Substitutions in an antibody Fv against an EssD-like protein

The target is the type VII secretion system protein EssD-like domain-containing protein from Gammaproteobacteria.

Target sequence: MTGCPNSIKYGELDHLGRPTGVHATLDKGHINMGTHANPDIQPPGFITGKCSNRARGHLLGRQLGGSGDDVRNLVTLQQRPANTPVMSGVEGRIRKALEQGEVVEMSSIPIYKGPSRIPAGITMKAEGSGGFFEYVTVLNPPGI

Starting Fv: VH: QITLKESGPTLVKPTQTLTLTCTFSGFVIKKYGRLGSWIRQPPGKALEWLASIWTQDNKDYNPSLKSRLTVTKDTSKNQVVLTMTNMDPVDTATYYCARRFRTGLAYWGQGTLVTVSS VL: DIQMTQSPSSLSTSVGDRVTITCRASQDIDGYLAWYQQKPGKAPKLLIYDADKLFSGVASRFSGSGSGTDFTFTISSLQPEDVATYFCQQAEDDLLTFGQGTKLEIK

The two are predicted to dock like this:
């Protein structure tokens, strides 16, 4: 089914309350079906204030159907460069494949070092039915 | 039904410390959610947000007042407590506790007028 | 610190008129904005959240629009009970700041 929410699987939080990853089968019906990050959710390690360089980052982006209301889809990212432009760039390329009619299998997996509340990186993999391929790890080093 | 009620002194002398308690009910306290916010309004003037607290004890303070503010919680009593030091007559205002919903403050207490005078 | 500037500071119109109030943020706040109504002696009442979402139980004549730095609040047909002060408030950085308010009166 086009745009079906059941095609998106949010991994359960781990024992430290941290998101563990998202797997999804996406088609063009998922484009722009997501929601903005809910400001009532504080991802692990989040620090408020625009000068903090922190973002409520989607593991599966809003423009790809990812929920901003599900705690399992939100991690603390550097606003720059990890969230924008690096992750948003990957998401934009996936969206283009969907617009071209591909069905995309993808995952977005946060990588943690020990008990850190903030992921050190996000490994993103996407394979499209028409040959699209993406496999990258977005670096999200802790600030000072 | 979500309810919030402010309690504490209505008259405070300059330099004293104000302590206000917000008692709330009617919602489930989430492990990773917001708990309460404090806002004040001087007579005839704009609203001023003071502080907010999360269930995980993260706290946000108005930067211009941060050195004077402490917000704490006691979830077993359904309470959020604001402490404001070194009160001055310009701090005379109605003090509200409120509960945030997304970008807005959806649920408010009735407010309590706190007068600071000698 | 994000500053919110409302315009106009006061407004006098007739019942049935369309009312428009604007709010400008000193920097980009995306859609993290709320609008309130406040009557004398009462706590504020949330009308609009997320810039354009009507809060539960609020009359449909109220609406909001905008994103970024420029926001508009509209009452499609003013009713006598709408006499109040209206405020915008930003929430982009979780450090809430309010506009100075617009006092709405009926001629």
């Amino acid at each position: 089914m086009t745009g079906c929410p059941n095609s998106i699987k949010y991994g359960e939080l781990d024992h430290l309350g941290r998101p563990t990853g998202v797997h999804a089968t996406l088609d063009k019906g998922h484009i722009n079906m997501g929601t903005h990050a809910n400001p009532d959710i504080q991802p692990p390690g989040f620090i408020t204030g625009k000068c903090s360089n922190r973002a409520r980052g989607h593991l599966l982006g809003r423009q790809l159907g990812g929920s901003g209301d599900d705690v399992r889809n939100l991690v603390t990212l550097q606003q720059r460069p990890a969230n924008t432009p690096v992750m948003s760039g990957v998401e934009g390329r996936i969206r283009k494949a969907l617009e071209q009619g591909e069905v995309v299998e993808m995952s977005s997996i946060p990588i943690y070092k020990g008990p850190s509340r903030i992921p050190a990186g996000i490994t993103m993999k996407a394979e499209g039915s028409g040959g699209f391929f993406e496999y990258v790890t977005v670096l999200n080093p802790p600030g000072i | 039904q979500i309810t919030l009620k402010e309690s504490g002194p209505t008259l405070v002398k300059p330099t004293q410390t104000l302590t206000l308690t917000c008692t709330f009910s009617g919602f489930v306290i989430k492990k990773y959610g917001r708990l309460g916010s404090w806002i004040r309004q001087p007579p005839g003037k704009a609203l001023e947000w003071l502080a907010s607290i999360w269930t995980q004890d993260n706290k946000d303070y108005n930067p211009s007042l941060k050195s004077r503010l402490t917000v704490t919680k006691d979830t077993s009593k359904n309470q959020v407590v604001l402490t404001m030091t070194n009160m001055d007559p310009v701090d005379t205002a109605t003090y509200y506790c409120a509960r945030r919903f997304r970008t807005g403050l959806a649920y408010w207490g009735q407010g309590t007028l706190v007068t600071v005078s000698s | 610190d994000i500053q919110m500037t409302q315009s106009p500071s006061s407004l006098s119109t007739s019942v049935g008129d369309r009312v428009t109030i604007t709010c400008r943020a000193s920097q980009d706040i995306d859609g993290y904005l709320a609008w309130y109504q406040q009557k004398p002696g009462k706590a504020p009442k949330l009308l609009i959240y997320d810039a354009d979402k009507l809060f539960s139980g609020v009359a449909s004549r109220f609406s909001g629009s905008g994103s970024g730095t420029d926001f508009t609040f509209t009452i499609s047909s003013l009713q006598p009970e709408d006499v109040a002060t209206y405020f915008c408030q930003q929430a982009e950085d979780d450090l809430l700041t309010f506009g100075q308010g617009t006092k709405l009166e009926i001629k």

All structures and outcomes are computed predictions, and none has been confirmed by experiment.

Design 1 changes H:Gly33 to Thr (H: and L: mark the sequentially numbered heavy and light chains; target residues have no prefix). This variant is predicted to associate less readily than the starting Fv, which remains the baseline. The CDR-H1 glycine only grazes Asp40, and with threonine the complex cannot be modelled confidently. The loop may lack room for a side chain here.

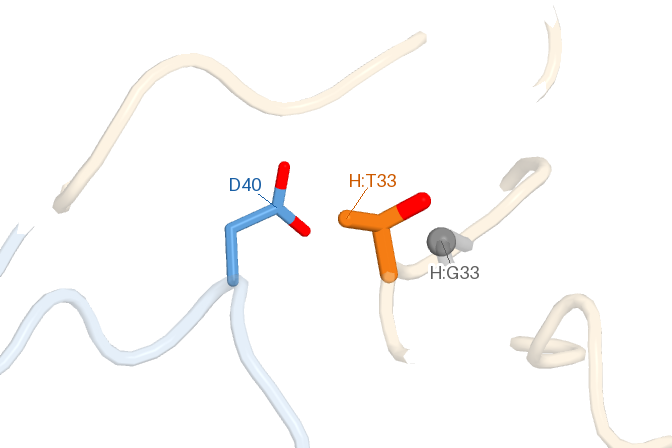
H:Gly33 to Thr near Asp40, with the old residue gray, the new one orange and the target blue. Here and below, any dashes link polar atoms that lie close in one sampled model; only those that persist from model to model count as bonds in the text.

Design 2, H:Phe101 to Ile, is flagged for a predicted loss of affinity. This CDR-H3 phenylalanine makes only marginal contact with Asp40, yet the variant has no reliable placement. Direct contacts do not explain the loss; the ring may help shape the loop.

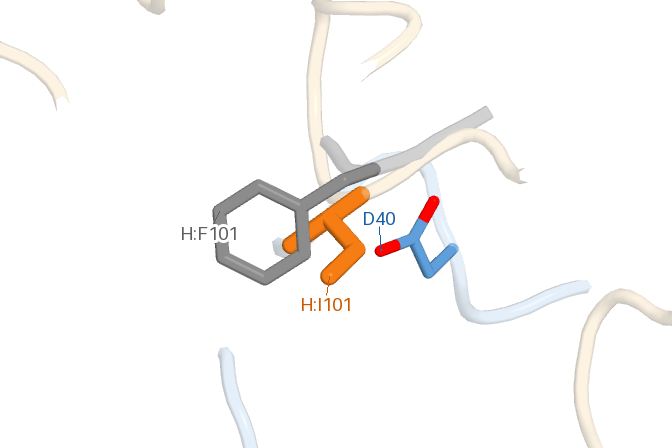
H:Phe101 to Ile beside target Asp40.

Design 3, H:Arg100 to Met, yields a binder expected to grip the target far more firmly, and it becomes the baseline. The CDR-H3 arginine skims Pro39 and Asp40, whereas methionine rests against Asp40. H:Tyr32 gains a backbone hydrogen bond with Gln42 and contact with Val71, while H:Arg102 trades its backbone bond to Asp40 for a bond to the His36 backbone. A neutral, flexible side chain may let both loops seat better.

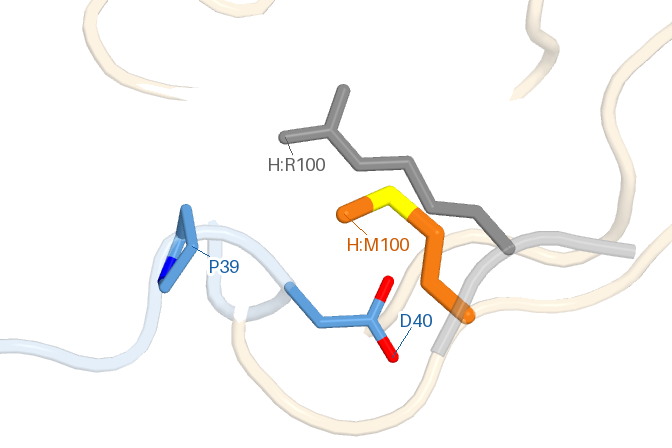
H:Arg100 to Met with target Pro39 and Asp40.

Design 4, L:Asp94 to Asn, is predicted to associate more readily and is carried forward. This CDR-L3 residue still touches Thr48 but exchanges its Arg56 salt bridge for hydrogen bonds to Gln42 and Arg56, plus a backbone bond to Thr48. H:Arg34 gains a backbone bond to Asp40 and L:Ala91 meets Pro39, although H:Asn58 releases Gln42 and H:Asp60 loses its bond to Thr48. An amide both donates and accepts hydrogen bonds, which probably suits this polar patch.

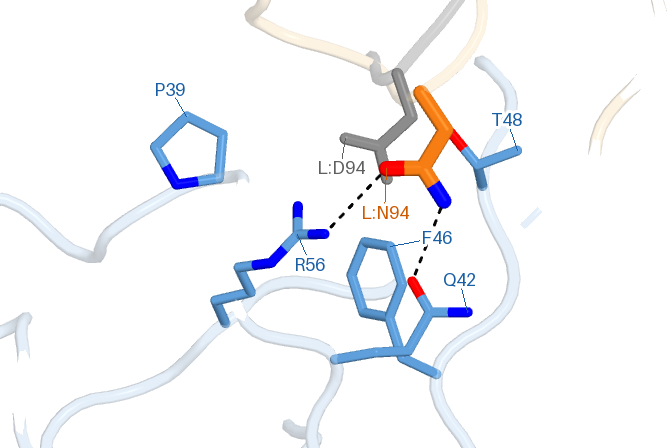
L:Asp94 to Asn among target Gln42, Thr48 and Arg56.

Design 5, L:Asn94 to Thr, registers a large predicted loss of affinity. Threonine keeps the Thr48 packing but none of asparagine's hydrogen bonds. H:Arg34 also loses its packing and backbone bond with Asp40, and L:Ala91 leaves Pro39. The short, branched side chain presumably cannot reach Gln42 and Arg56.

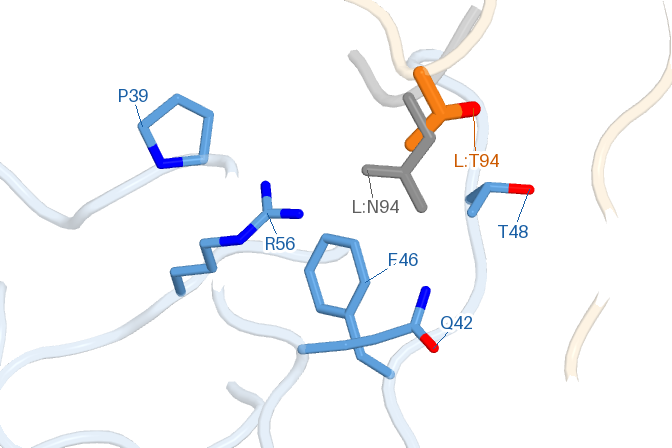
L:Asn94 to Thr among target Gln42, Thr48 and Arg56.

Design 6, L:Tyr32 to Phe, is modelled as gripping less firmly than the baseline. The CDR-L1 tyrosine hydrogen-bonds to the Ala37 backbone and lies against Pro39, while phenylalanine only brushes His36 and Ala37. Packing by L:Ala91 and L:Leu95 lapses too, as does the H:Arg34 backbone bond to Asp40. The hydroxyl appears to anchor the ring.

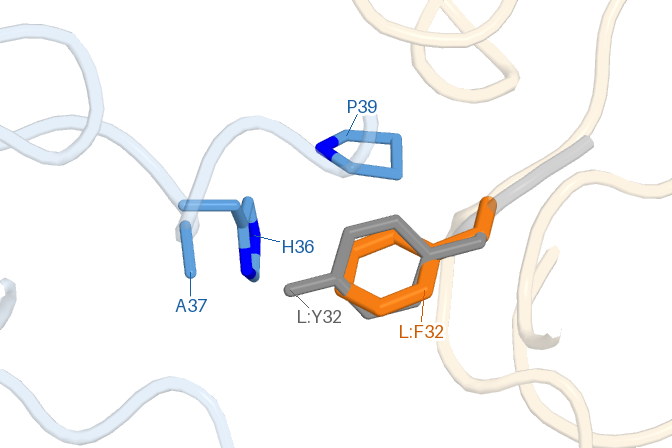
L:Tyr32 to Phe with target His36, Ala37 and Pro39.

Design 7, H:Thr103 to Tyr, is expected to associate far less readily. The CDR-H3 threonine sits against Pro39, and tyrosine gives no dependable model of the complex. The space beside the proline is probably too tight for an aromatic ring.

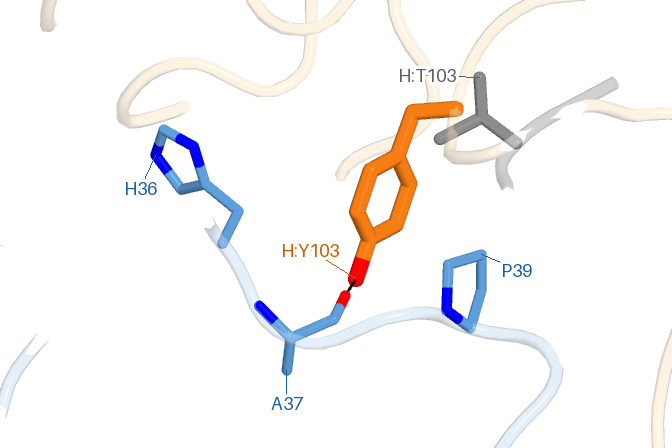
H:Thr103 to Tyr near target His36, Ala37 and Pro39.

Design 8, H:Arg102 to Ser, is flagged for a large drop in computed affinity. From CDR-H3, arginine bonds to the His36 backbone, lies along Asn38 and forms a salt bridge with Asp69. The serine variant cannot be placed with confidence, plausibly because linking these two target loops takes both length and positive charge.

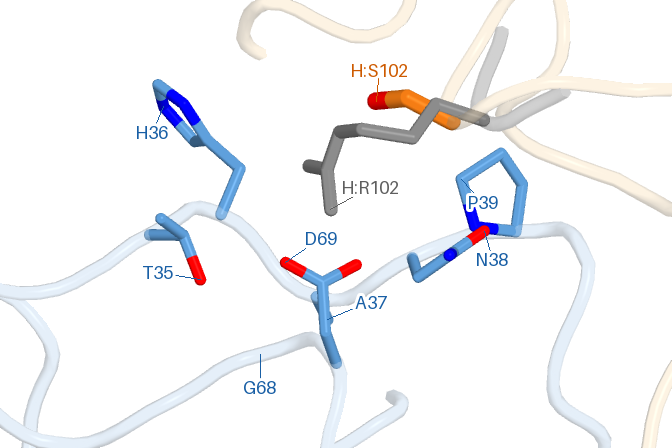
H:Arg102 to Ser with target His36, Asn38 and Asp69.

Design 9, H:Tyr32 to Gly, gives a far weaker predicted grip. This CDR-H1 tyrosine packs against Leu13 and Val71 and pairs its backbone with that of Gln42. With glycine the binding mode is uncertain, likely reflecting lost hydrophobic contact and perhaps a looser loop.

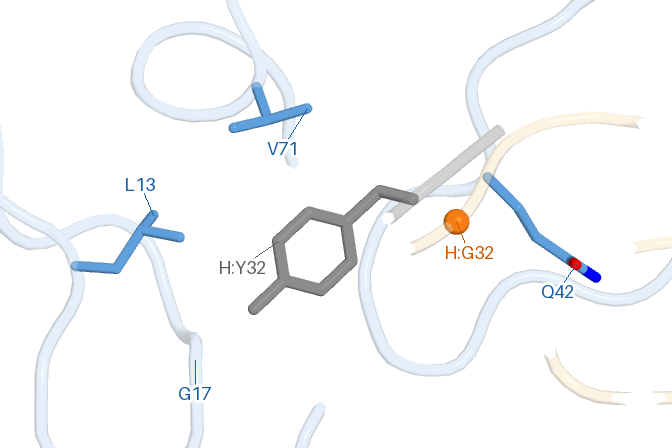
H:Tyr32 to Gly near target Leu13, Gln42 and Val71.

Design 10, H:Tyr32 to Ala, is predicted to associate far less readily than the baseline. Alanine holds no lasting contact with the target, even through its backbone, and L:Leu95 parts from Thr48. Since alanine restrains a loop more than glycine does, the missing ring is the likelier cause of both losses.

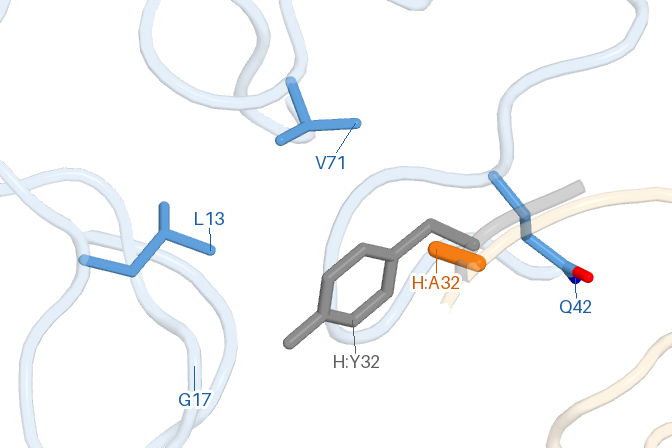
H:Tyr32 to Ala near target Leu13, Gln42 and Val71.

Design 11, L:Gly31 to Ile, is flagged for a predicted affinity gain and becomes the baseline. The CDR-L1 glycine has no persistent target contact, whereas isoleucine packs against His36. Other contacts are unchanged, so the benefit probably comes from nonpolar surface laid against the histidine.

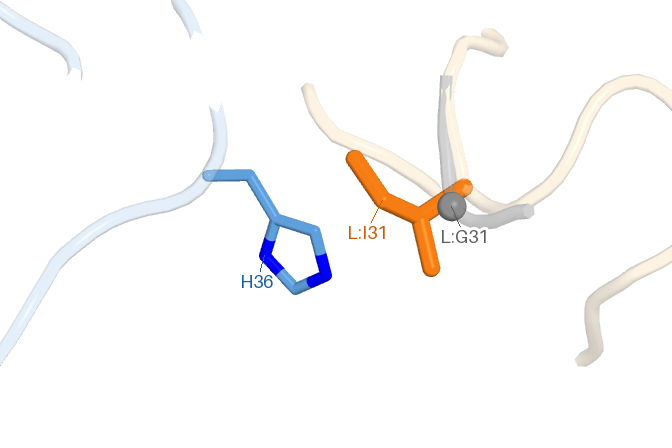
L:Gly31 to Ile beside target His36.

Design 12, H:Met100 to Lys, yields a binder expected to grip far less firmly. Lysine retains the Asp40 packing and adds a salt bridge to it, and H:Arg34 no longer lies near the like-charged Arg56. However, the backbone bonds of H:Tyr32 to Gln42 and H:Arg34 to Asp40 disappear. Both lysine and arginine trail methionine, suggesting that positive charge here unsettles neighbouring contacts.

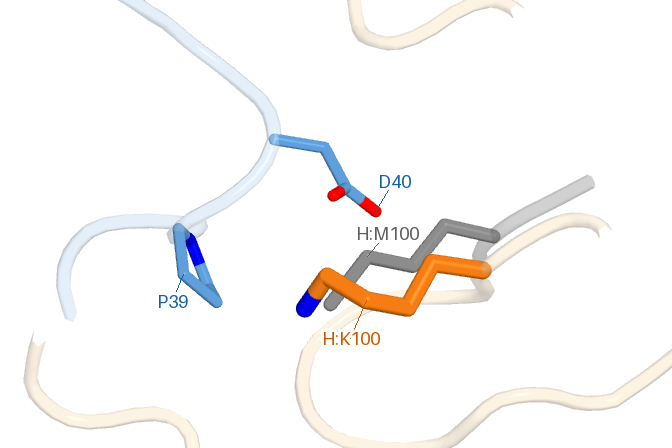
H:Met100 to Lys with target Pro39 and Asp40.

Design 13, H:Trp54 to Met, is modelled as associating far less readily. The CDR-H2 tryptophan spans Asp40, Ile41 and Gln42, and no convincing complex emerges with methionine. A slender hydrophobic chain seems unable to replace the broad indole.

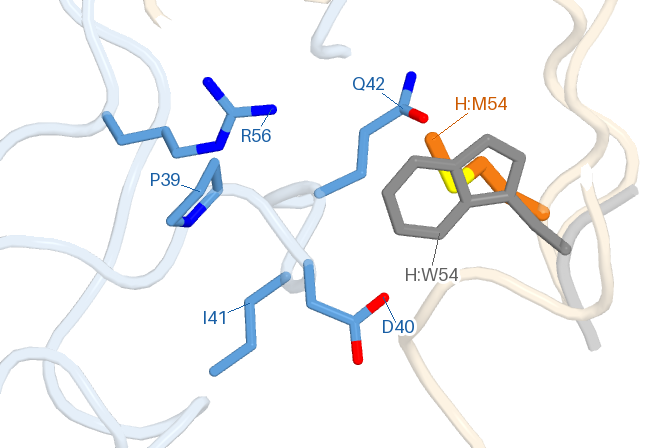
H:Trp54 to Met beside target Asp40, Ile41 and Gln42.

Design 14, H:Trp54 to Tyr, shows a large predicted loss of affinity. Tyrosine keeps only the Gln42 contact, and H:Arg34 stops packing against Asp40. New contacts from H:Tyr32 to Gly17 and Pro44 do not compensate. Ring size appears to matter, beyond aromatic character alone.

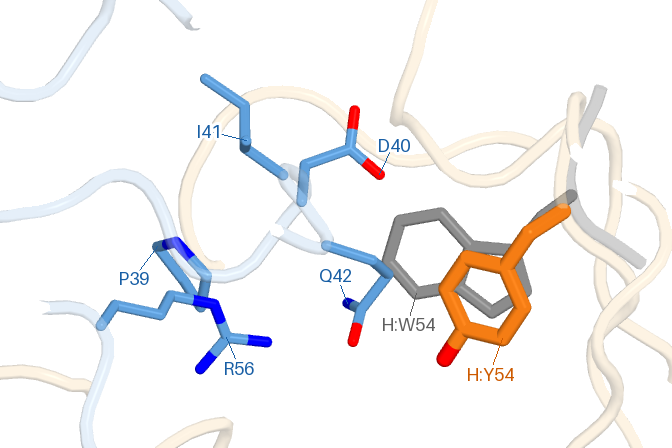
H:Trp54 to Tyr beside target Asp40, Ile41 and Gln42.

Design 15, H:Gly33 to Asp, is predicted to hold the target far less firmly. Like glycine, aspartate merely grazes Asp40, and it also brushes Ile41. H:Tyr32 shifts from Leu13 toward Gly17 and Pro44, the H:Arg34 backbone bond switches to the Asp40 backbone, and L:Asn94 loses its bond to Gln42. As with threonine, a side chain may distort the loop, here possibly with added repulsion from Asp40.

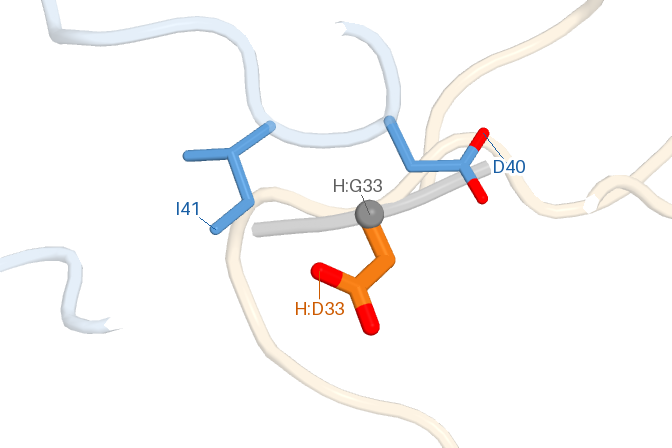
H:Gly33 to Asp near target Asp40 and Ile41.

Design 16, H:Trp54 to Gln, is expected to associate far less readily. Where tryptophan covers Asp40 through Gln42, glutamine leaves the Fv without a trustworthy position on the target. This again points to a need for a wide, flat surface.

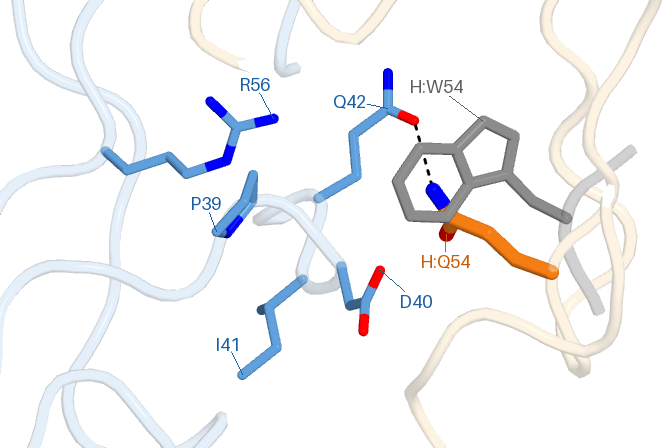
H:Trp54 to Gln beside target Asp40, Ile41 and Gln42.

Design 17, H:Thr103 to Ser, leaves predicted affinity about the same, and the baseline keeps threonine. Packing against Pro39 dwindles to a light touch, which suggests that threonine's methyl group contributes little and that small size matters more.

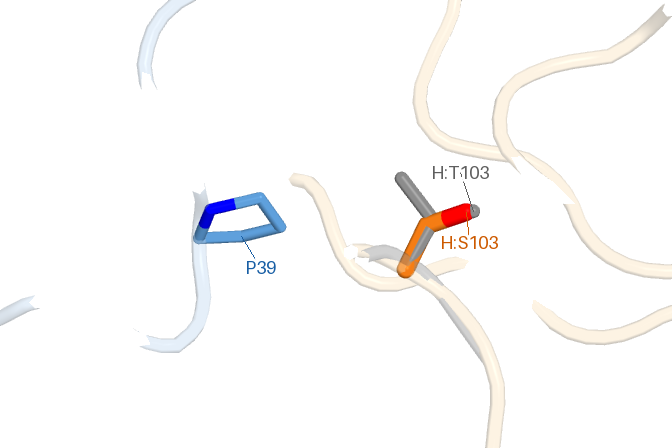
H:Thr103 to Ser beside target Pro39.

The best design overall combines H:Arg100 to Met, L:Asp94 to Asn and L:Gly31 to Ile. It is predicted to bind far better than the starting Fv, with a confidently modelled interface.

Final Fv: VH: QITLKESGPTLVKPTQTLTLTCTFSGFVIKKYGRLGSWIRQPPGKALEWLASIWTQDNKDYNPSLKSRLTVTKDTSKNQVVLTMTNMDPVDTATYYCARMFRTGLAYWGQGTLVTVSS VL: DIQMTQSPSSLSTSVGDRVTITCRASQDIDIYLAWYQQKPGKAPKLLIYDADKLFSGVASRFSGSGSGTDFTFTISSLQPEDVATYFCQQAEDNLLTFGQGTKLEIK

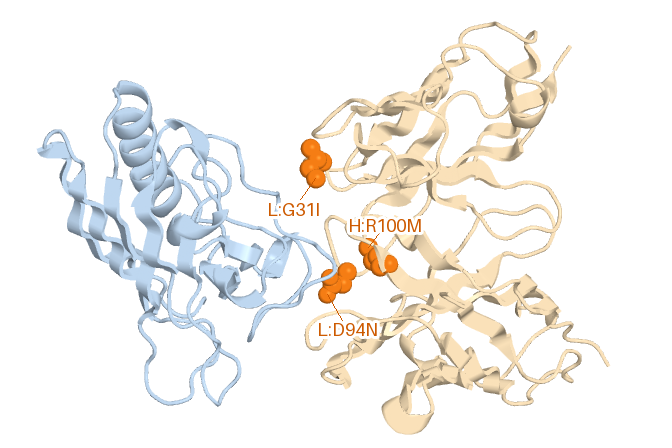
The final complex, with the target pale blue, the binder pale orange and side chains that differ from the start as orange spheres.

The predictions favor a binder that surrounds the target loop from His36 to Gln42. The interface rests on a broad indole at H:Trp54, a ring at H:Tyr32 against Leu13 and Val71, a long cation at H:Arg102 reaching Asp69, and a hydroxyl-bearing ring at L:Tyr32 for Ala37 and Pro39. H:Arg34 forms a salt bridge with Asp40, though no substitution tests it. The preferred additions are a neutral side chain at H:Met100, an amide at L:Asn94 for Gln42 and Arg56, and a nonpolar group at L:Ile31 against His36.

The predictions also favor keeping H:Gly33 and H:Phe101, with either threonine or serine at H:103. They argue against bulk at that position, against smaller replacements for H:Tyr32, H:Trp54 or H:Arg102, and against positive charge in place of H:Met100, even when it adds a salt bridge.